Substitutions in an antibody Fv modelled against a DUF1360 protein

The target was a DUF1360 domain-containing protein from the Bacteroidota/Chlorobiota group, possibly just one domain of it: MEDIVKYLVILIAVWRITHLISSEDGPFYLIFKIRKMFGENIFGKLMDCFYCLSIWTGLAGAILTGSGRIEIILLCLYYSGAAIIIEKITNKEFK

The starting Fv, with its heavy (HC) and light (LC) chains each numbered sequentially: VH: QVQLVESGGGVVQPGRSLRLSCAASGFTFSDYFMHWVRQAPGKGLEWVALIGFDGSQKYYSDSVKGRFTISRDNSKNTLYLQLKSLRPDDTAVYYCVGQNLYTGVGAFEHWGQGTLVTVSS VL: DIQMTQSPSSLSASIGDRVTITCRASRHMRGMFNWYQHKPGRAPKLLIYEASRLYAGVPSRFSGSGSGTDFTFTISSLQPEDFATYYCQQDEPYGSAFGGGTKVDIK

Predicted complex (target, then binder):
């Protein structure tokens, strides 16, 4: 029961953070400013790619909720996949 | 007292080259993204190019890409714009603009008074 | 890439009038939306940044609002020094675009 709620909270948080970094200007335009300062370096390109970024945010979620190497890998893919599904359902601009 | 002073404008024939300079003072030049913005006679403002803090990032509008080169020398607090293959529709007042993304408002806060470039036969 | 449609292109108004200028971006993208004043023979001047924030030293009669693709600039009570051309701007990571401008003239 509590574990299911934890996974749901982290799953939605992974999507929310991924969307914030990849698609929004952020509070006080902070994400916009950071993105512009990176230019075309690897970090700037990462911020432009929802799919790529979702692996890294998913990994962070997996480390928070899993233990052992195999479980963390599977949870990373799980959170990334869920974030991609939520993004496709909610984001009109990818249509 | 922030100052941006453009120079190097003049009358040139189509197909020729010109180099604009912008001397900056009153602020930490290396903390600023720098831009060129131009205004053709009777027209509105048009963004031309930007350059990042150390010169590693350079972006151009489609109208000047491949013909103009932006550069900066942080040791001299100077911004440059090299204009090549000039066309009559490049005739404009060229403004030097400073933008501080890190500690400032993040908009085009500091503007020079402009230098006129006329491309005419 | 990004196209800014600014309306109206010109207007005539009397001192004390409320003036409203609109801008529409061609797409909703990550970027900062700003407003500038430009008088002939002078450098352009920042008025509003982050769509609605008043730049330091700018009178409170100037205001901005909007989000997404639709933005509005208002002068609540026009003063003699406000006769100028006003520009909207969308600033993006790879470049910037200005609206076509709105010339505010004496009626």
């Amino acid at each position: 029961m509590e574990d299911i709620v934890k996974y749901l909270v982290i799953l939605i948080a992974v999507w929310r953070i991924t969307h914030l970094i990849s698609s929004e200007d952020g509070p006080f335009y902070l994400i916009f400013k950071i993105r512009k300062m990176f230019g075309e370096n690897i970090f700037g390109k990462l911020m432009d790619c929802f799919y790529c970024l979702s692996i890294w945010t998913g990994l962070a979620g997996a480390i928070l909720t899993g233990s052992g190497r195999i479980e963390i890998i599977l949870l990373c893919l799980y959170y990334s996949g869920a974030a991609i599904i939520i993004e496709k359902i909610t984001n009109k601009e990818f249509k | 007292q922030v100052q941006l002073v453009e120079s190097g404008g003049g009358v040139v024939q189509p197909g020729r080259s010109l180099r604009l300079s912008c001397a900056a003072s009153g602020f930490t030049f290396s903390d600023y993204f720098m831009h060129w913005v131009r205004q053709a006679p009777g027209k509105g403002l048009e963004w031309v190019a930007l350059i990042g803090f150390d010169g590693s990032q350079k972006y151009y509008s489609d109208s000047v890409k491949g013909r103009f080169t932006i550069s900066r020398d942080n040791s001299k607090n100077t911004l440059y714009l090299q204009l090549k293959s000039l066309r009559p529709d490049d005739t404009a007042v060229y403004y030097c603009v400073g933008q501080n993304l890190y500690t400032g408002v993040g908009a085009f806060e500091h503007w020079g008074q402009g230098t006129l470039v006329t491309v005419s036969s | 890439d990004i196209q800014m449609t600014q309306s109206p292109s010109s207007l005539s108004a009397s001192i004390g009038d409320r003036v409203t200028i609109t801008c529409r971006a061609s797409r909703h993208m990550r970027g900062m939306f700003n407003w500038y004043q430009h008088k002939p023979g002078r450098a352009p001047k920042l008025l509003i940044y982050e769509a609605s924030r008043l730049y330091a030293g700018v009178p409170s009669r100037f205001s901005g609002s909007g989000s997404g693709t639709d933005f509005t600039f208002t002068i609540s009570s026009l003063q003699p020094e406000d006769f100028a051309t006003y520009y909207c701007q969308q600033d993006e990571p790879y470049g910037s675009a200005f609206g076509g401008g709105t010339k505010v003239d004496i009626k």

All structures and changes in binding were computed, not measured.

Round 1 combined LC D91→G and LC E92→T in CDR-L3, which was predicted to leave the Fv far less able to bind. In the starting design, which remained the reference, D91 lay against target F32 and formed a salt bridge with target K36, while the E92 backbone hydrogen-bonded to the same lysine. The variant could not be placed reliably. Glycine cannot pair with a charge, so losing the salt bridge was a plausible cause.

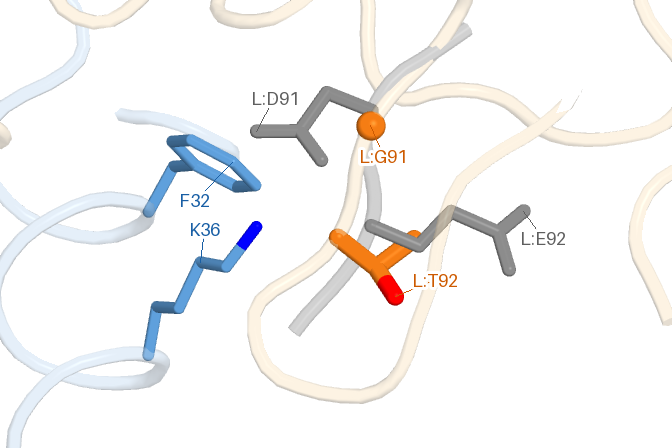
LC D91→G and E92→T overlaid on the earlier pose near target F32 and K36, with old side chains gray, new ones orange and target residues blue. Only one of the repeated predictions is pictured each time, with dashes for its possible hydrogen bonds; only those that persist from model to model count as bonds in the text.

Round 2 tried LC E50→I in CDR-L2 and LC Y94→D in CDR-L3. Predicted binding was much weaker than for the reference. E50 had rested on target Y29, and Y94 had hydrogen-bonded to target R35 and packed against target E40. No dependable pose emerged, though an aspartate so near E40 may have been repelled.

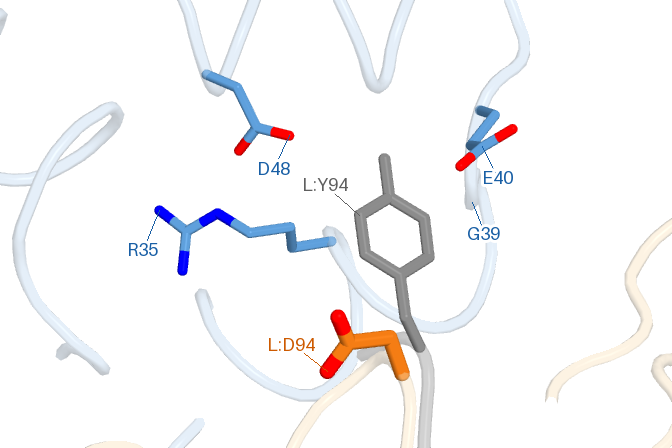
LC Y94→D with target R35, G39, E40 and D48.

Round 3 introduced LC G31→N and LC M32→Y in CDR-L1, and computed affinity was lower. The G31 backbone had hydrogen-bonded to target D25, and M32 had nestled against target Y29 and F32. The variant's position was uncertain. Both replacements were bulkier and may have crowded a close-fitting loop.

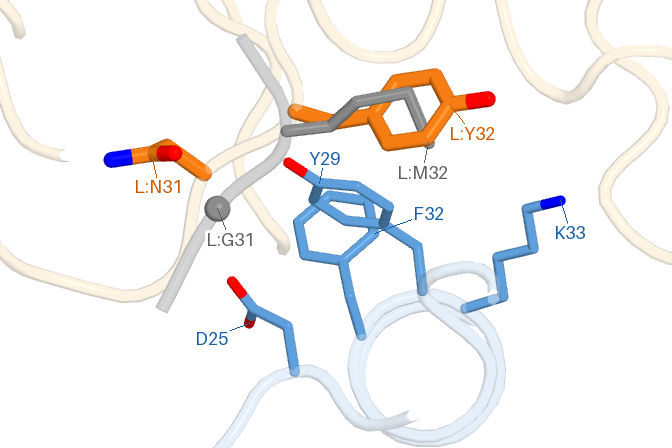
LC G31→N and M32→Y with target D25, Y29, F32 and K33.

Round 4 paired HC Y59→F in CDR-H2 with HC Q99→H in CDR-H3. Relative to the reference, this made a far poorer predicted binder. Y59 had packed on target E40 and hydrogen-bonded to its backbone, and Q99 had hydrogen-bonded to target K36. The model found no convincing arrangement. Phenylalanine lacks the hydroxyl and histidine has a different reach from glutamine, so either bond could have suffered.

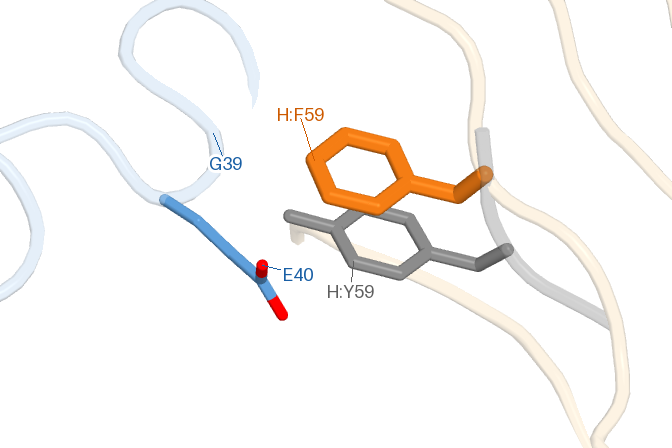
HC Y59→F with target G39 and E40.

In round 5, with HC L50→F in CDR-H2 and LC P93→S in CDR-L3, affinity was expected to decrease. HC position 50 only grazed target K36 either way. P93 had covered target F32, R35 and K36, whereas serine reached only R35. Among other shifts, HC L101 gained a backbone bond to target K33, but HC Q99 lost its bond to K36. Reduced packing around the lysine may have outweighed the gains.

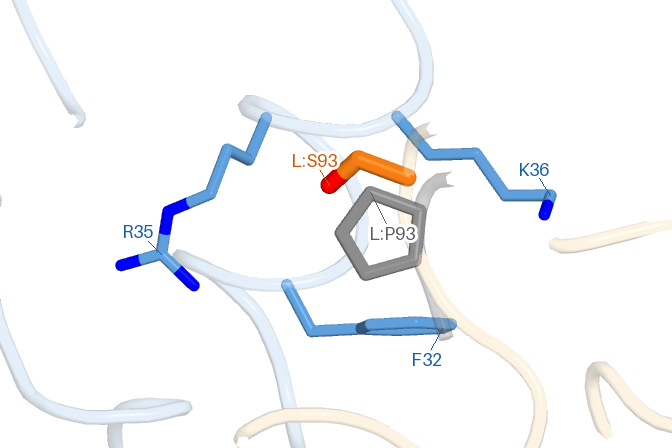
LC P93→S with target F32, R35 and K36.

Round 6 tested HC Q99→W with LC R53→Y in CDR-L2, a variant thought to be much less able to bind. R53 had only brushed target F28, while Q99 had bonded to target K36. No trustworthy complex was obtained. As in round 4, a ring had displaced the flexible amide, suggesting that the lysine preferred a slim hydrogen-bond acceptor, although neither round isolated this.

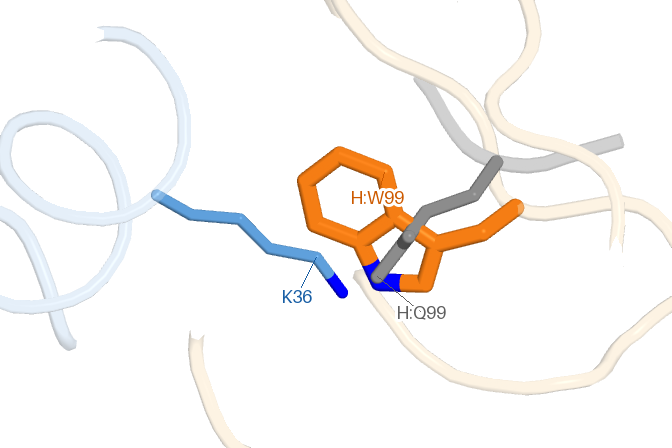
HC Q99→W with target K36.

Round 7 made HC L101→M in CDR-H3, again with LC R53→Y. The variant was predicted to bind less tightly than the reference. L101 had packed against target K36 and M37, but the new pose was unresolved. Methionine is also hydrophobic and R53 was peripheral, so the contacts offered no clear explanation.

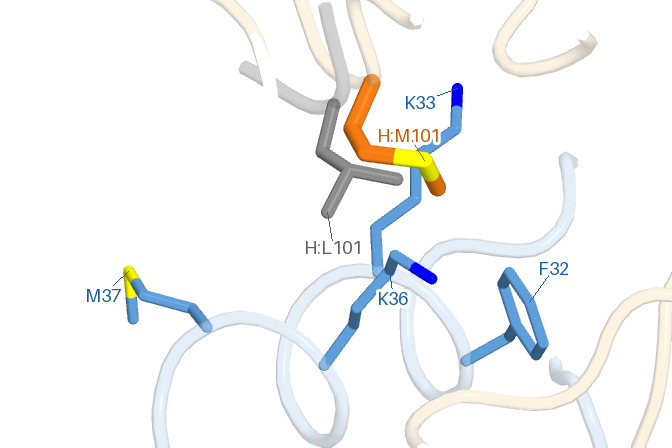
HC L101→M with target F32, K33, K36 and M37.

Round 8 brought in HC F33→Y in CDR-H1 and LC G31→T, and modelled affinity was far lower. HC F33 had pressed against target K36 and M37, and G31 had approached target D25 through its backbone. The variant had no well-defined pose. A buried hydroxyl or a branched side chain replacing glycine could each have disturbed the fit.

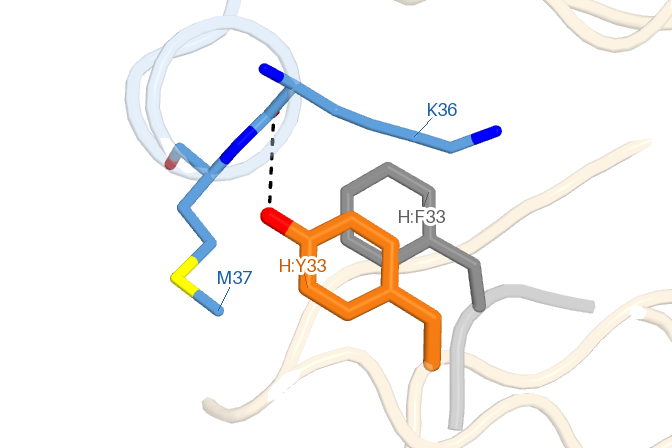
HC F33→Y with target K36 and M37.

Round 9 combined HC T103→S in CDR-H3 with LC E50→G. The result was a better predicted binder and became the reference. T103 had made no lasting contact, whereas the S103 backbone hydrogen-bonded to target K33. G50 exchanged the glutamate's packing on target Y29 for a backbone hydrogen bond to it. Smaller side chains probably let both loops draw closer.

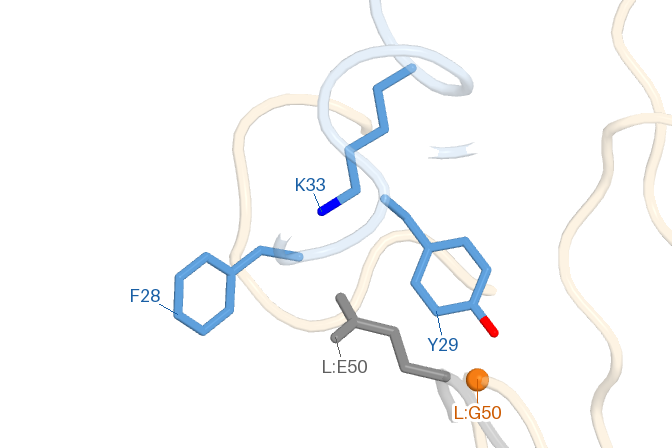
LC E50→G with target F28, Y29 and K33.

In round 10, with LC E92→A and LC P93→W, affinity was expected to increase, and both were carried forward. A92 kept the backbone bond to target K36, which did not need the glutamate side chain. W93 gave up proline's contact with target F32 but extended across R35, K36, G39 and E40. HC Q57 moved its bond from the backbone of target M37 to that of K36, HC Y59 now bonded to the E40 side chain, and LC Y94 lost its bond to R35. The broad indole seemed well suited to lying along the long arginine and lysine side chains.

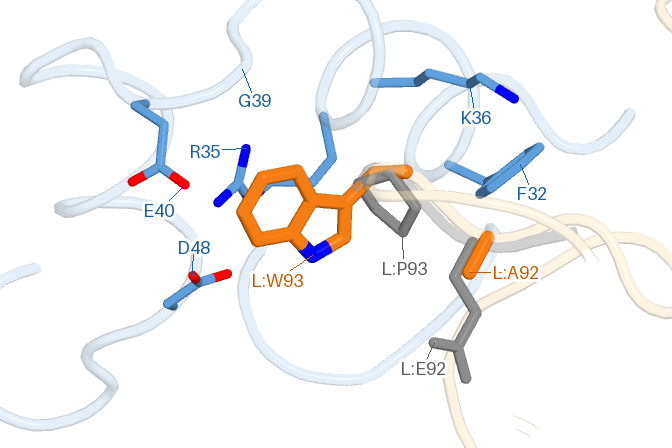
LC E92→A and P93→W with target R35, K36, G39 and E40.

Round 11 tried LC R30→K in CDR-L1 and LC W93→Y, which were predicted to leave the Fv less able to bind. R30 had bonded to the backbone of target I21 and S22 and packed along S22 to D25. Lysine, with fewer hydrogen-bond donors, kept the I21 bond but packed only on S23 and E24. Y93 gained bonds to target R35 and D48 while uncovering G39 and E40. Both residues covered less surface, a likely source of the loss.

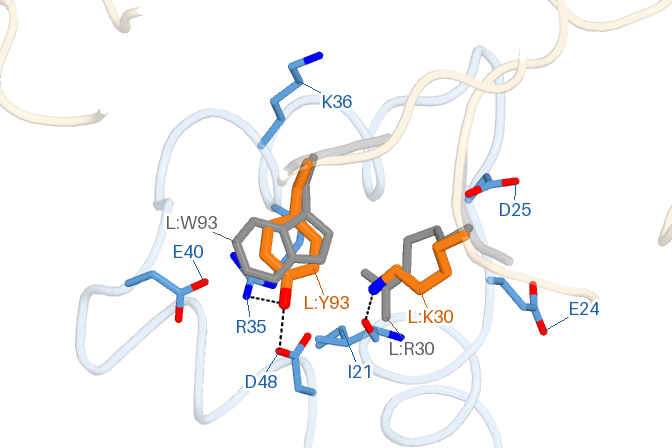
LC R30→K and W93→Y with target I21, E24, D25, R35, K36 and E40.

Round 12 paired HC Q57→E in CDR-H2 with LC W93→Y. Predicted binding was weaker than for the reference. E57 still touched target G39 but traded the backbone bond to K36 for one to E40, bringing two acidic residues together. Y93 again bonded to target R35 and lost G39 and E40, suggesting that its hydroxyl did not make up for the smaller ring.

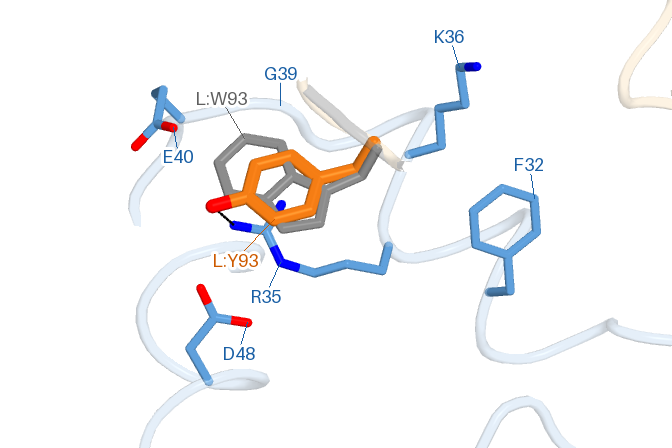
LC W93→Y with target R35, K36, G39 and E40.

Round 13 introduced LC R30→T and LC G31→L, and computed affinity was much lower. T30 packed on target D25 and F32 but no longer bonded to I21 or S22. L31 preserved the backbone bond to D25. LC R27 gained a salt bridge with D25, while HC Y59 lost its bond to target E40. Threonine was probably too short to substitute for arginine.

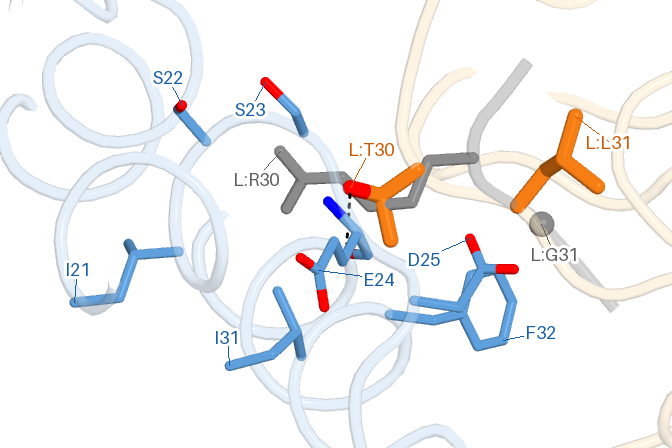
LC R30→T and G31→L with target I21 to D25 and F32.

Round 14 tested HC F33→I and LC A92→P, which made a far poorer predicted binder than the reference. Both original residues had engaged target K36, and the variant could not be positioned with confidence. Isoleucine removed the aromatic face against K36 and M37, and proline may have bent the backbone away from its hydrogen bond.

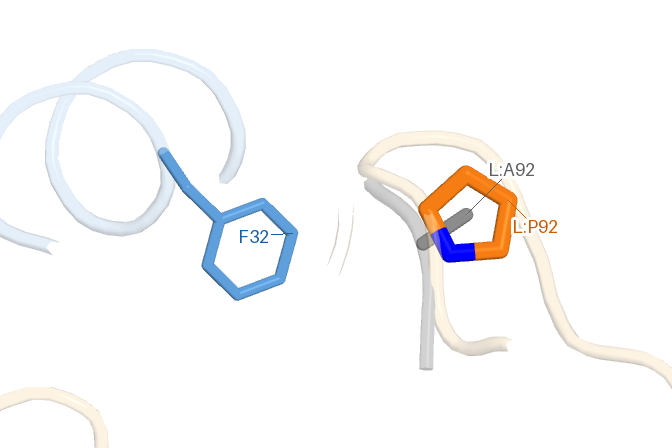
LC A92→P with target F32.

In round 15, with HC Y59→L and LC W93→E, affinity was expected to fall sharply. L59 lost the hydrogen bond to target E40 and scarcely reached it. E93 still packed on target R35 and K36, but left G39 and E40 and sat near the like-charged D48. The bonds from HC Q99 to K36 and from LC R30 to target I21 also disappeared. Lost aromatic coverage and repulsion may both have contributed.

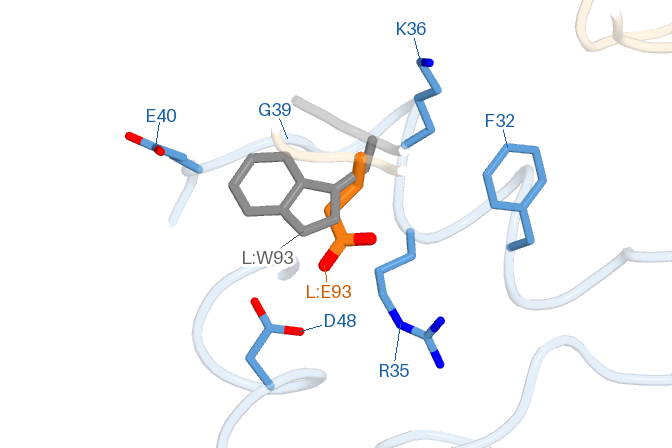
LC W93→E with target R35, K36, E40 and D48.

Round 16 combined HC G104→I in CDR-H3 with LC A51→T in CDR-L2. The variant was thought better able to bind and became the reference. G104 had only skimmed target K33, whereas I104 bonded to it through the backbone and packed on target F28. T51 turned a glancing contact with target Y29 into a hydrogen bond. Each appeared to fill unused space with suitable chemistry, though their shares could not be separated.

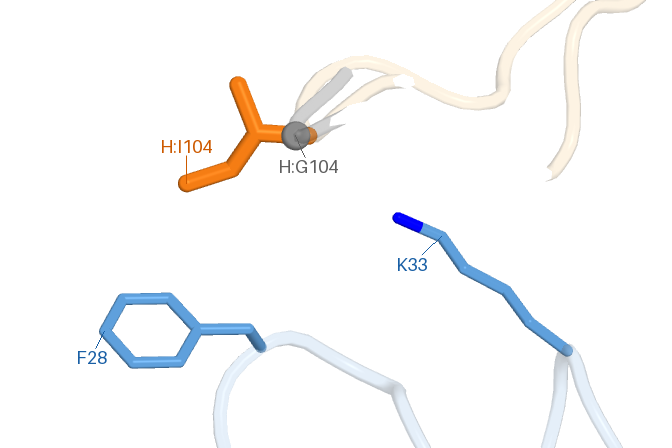
HC G104→I with target F28 and K33.

Round 17 made HC F53→L in CDR-H2 and LC M29→I in CDR-L1. The variant was predicted to bind about as tightly as the reference and was not kept. Leucine packed on target M37 as phenylalanine had, and LC position 29 made no persistent contact either way. HC L101 gained packing on target K33, while LC R30 lost a salt bridge with target D48. A hydrophobic side chain seemed sufficient beside M37.

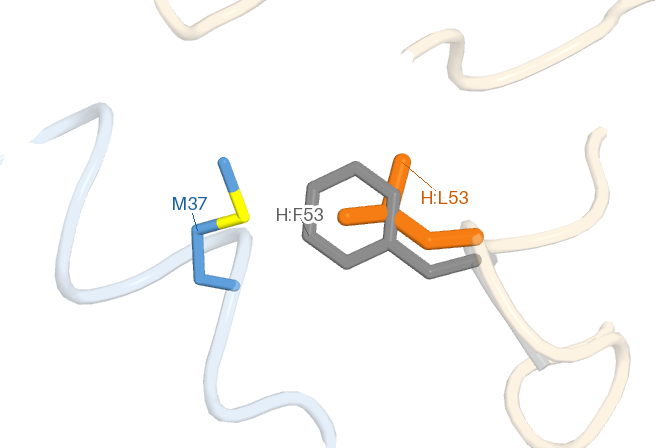
HC F53→L with target M37.

The best design came from round 16 and carried HC T103→S and G104→I with LC E50→G, A51→T, E92→A and P93→W. It was predicted to bind far better than the start, with moderate confidence in its interface.

Its sequence was: VH: QVQLVESGGGVVQPGRSLRLSCAASGFTFSDYFMHWVRQAPGKGLEWVALIGFDGSQKYYSDSVKGRFTISRDNSKNTLYLQLKSLRPDDTAVYYCVGQNLYSIVGAFEHWGQGTLVTVSS VL: DIQMTQSPSSLSASIGDRVTITCRASRHMRGMFNWYQHKPGRAPKLLIYGTSRLYAGVPSRFSGSGSGTDFTFTISSLQPEDFATYYCQQDAWYGSAFGGGTKVDIK

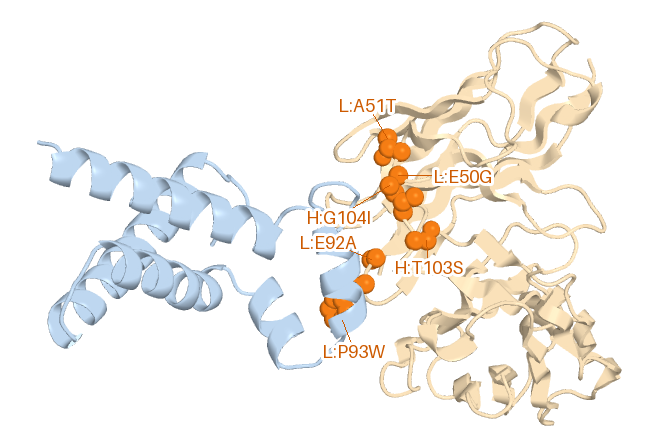
The final complex, with the target pale blue, the binder pale orange and side chains differing from the start as orange spheres.

The predictions favored a binder built around target K36, with an acid at LC 91, an amide at HC 99, a backbone bond from LC 92, and hydrophobic packing from HC F33 and L101 that extended onto target M37. They favored tryptophan at LC 93 across target R35 to E40, tyrosine at HC 59 beside E40, and arginine at LC 30 along target I21 to D25. Near target F28, Y29 and K33, they favored small residues at HC 103 and LC 50, a hydrophobe at HC 104 and a hydroxyl at LC 51. Because substitutions came in pairs, these preferences were inferences, as were the things to avoid: acids near target E40 and D48, rings at HC 99, proline at LC 92, added bulk at LC 31 and 32, and smaller residues at LC 30 and 93.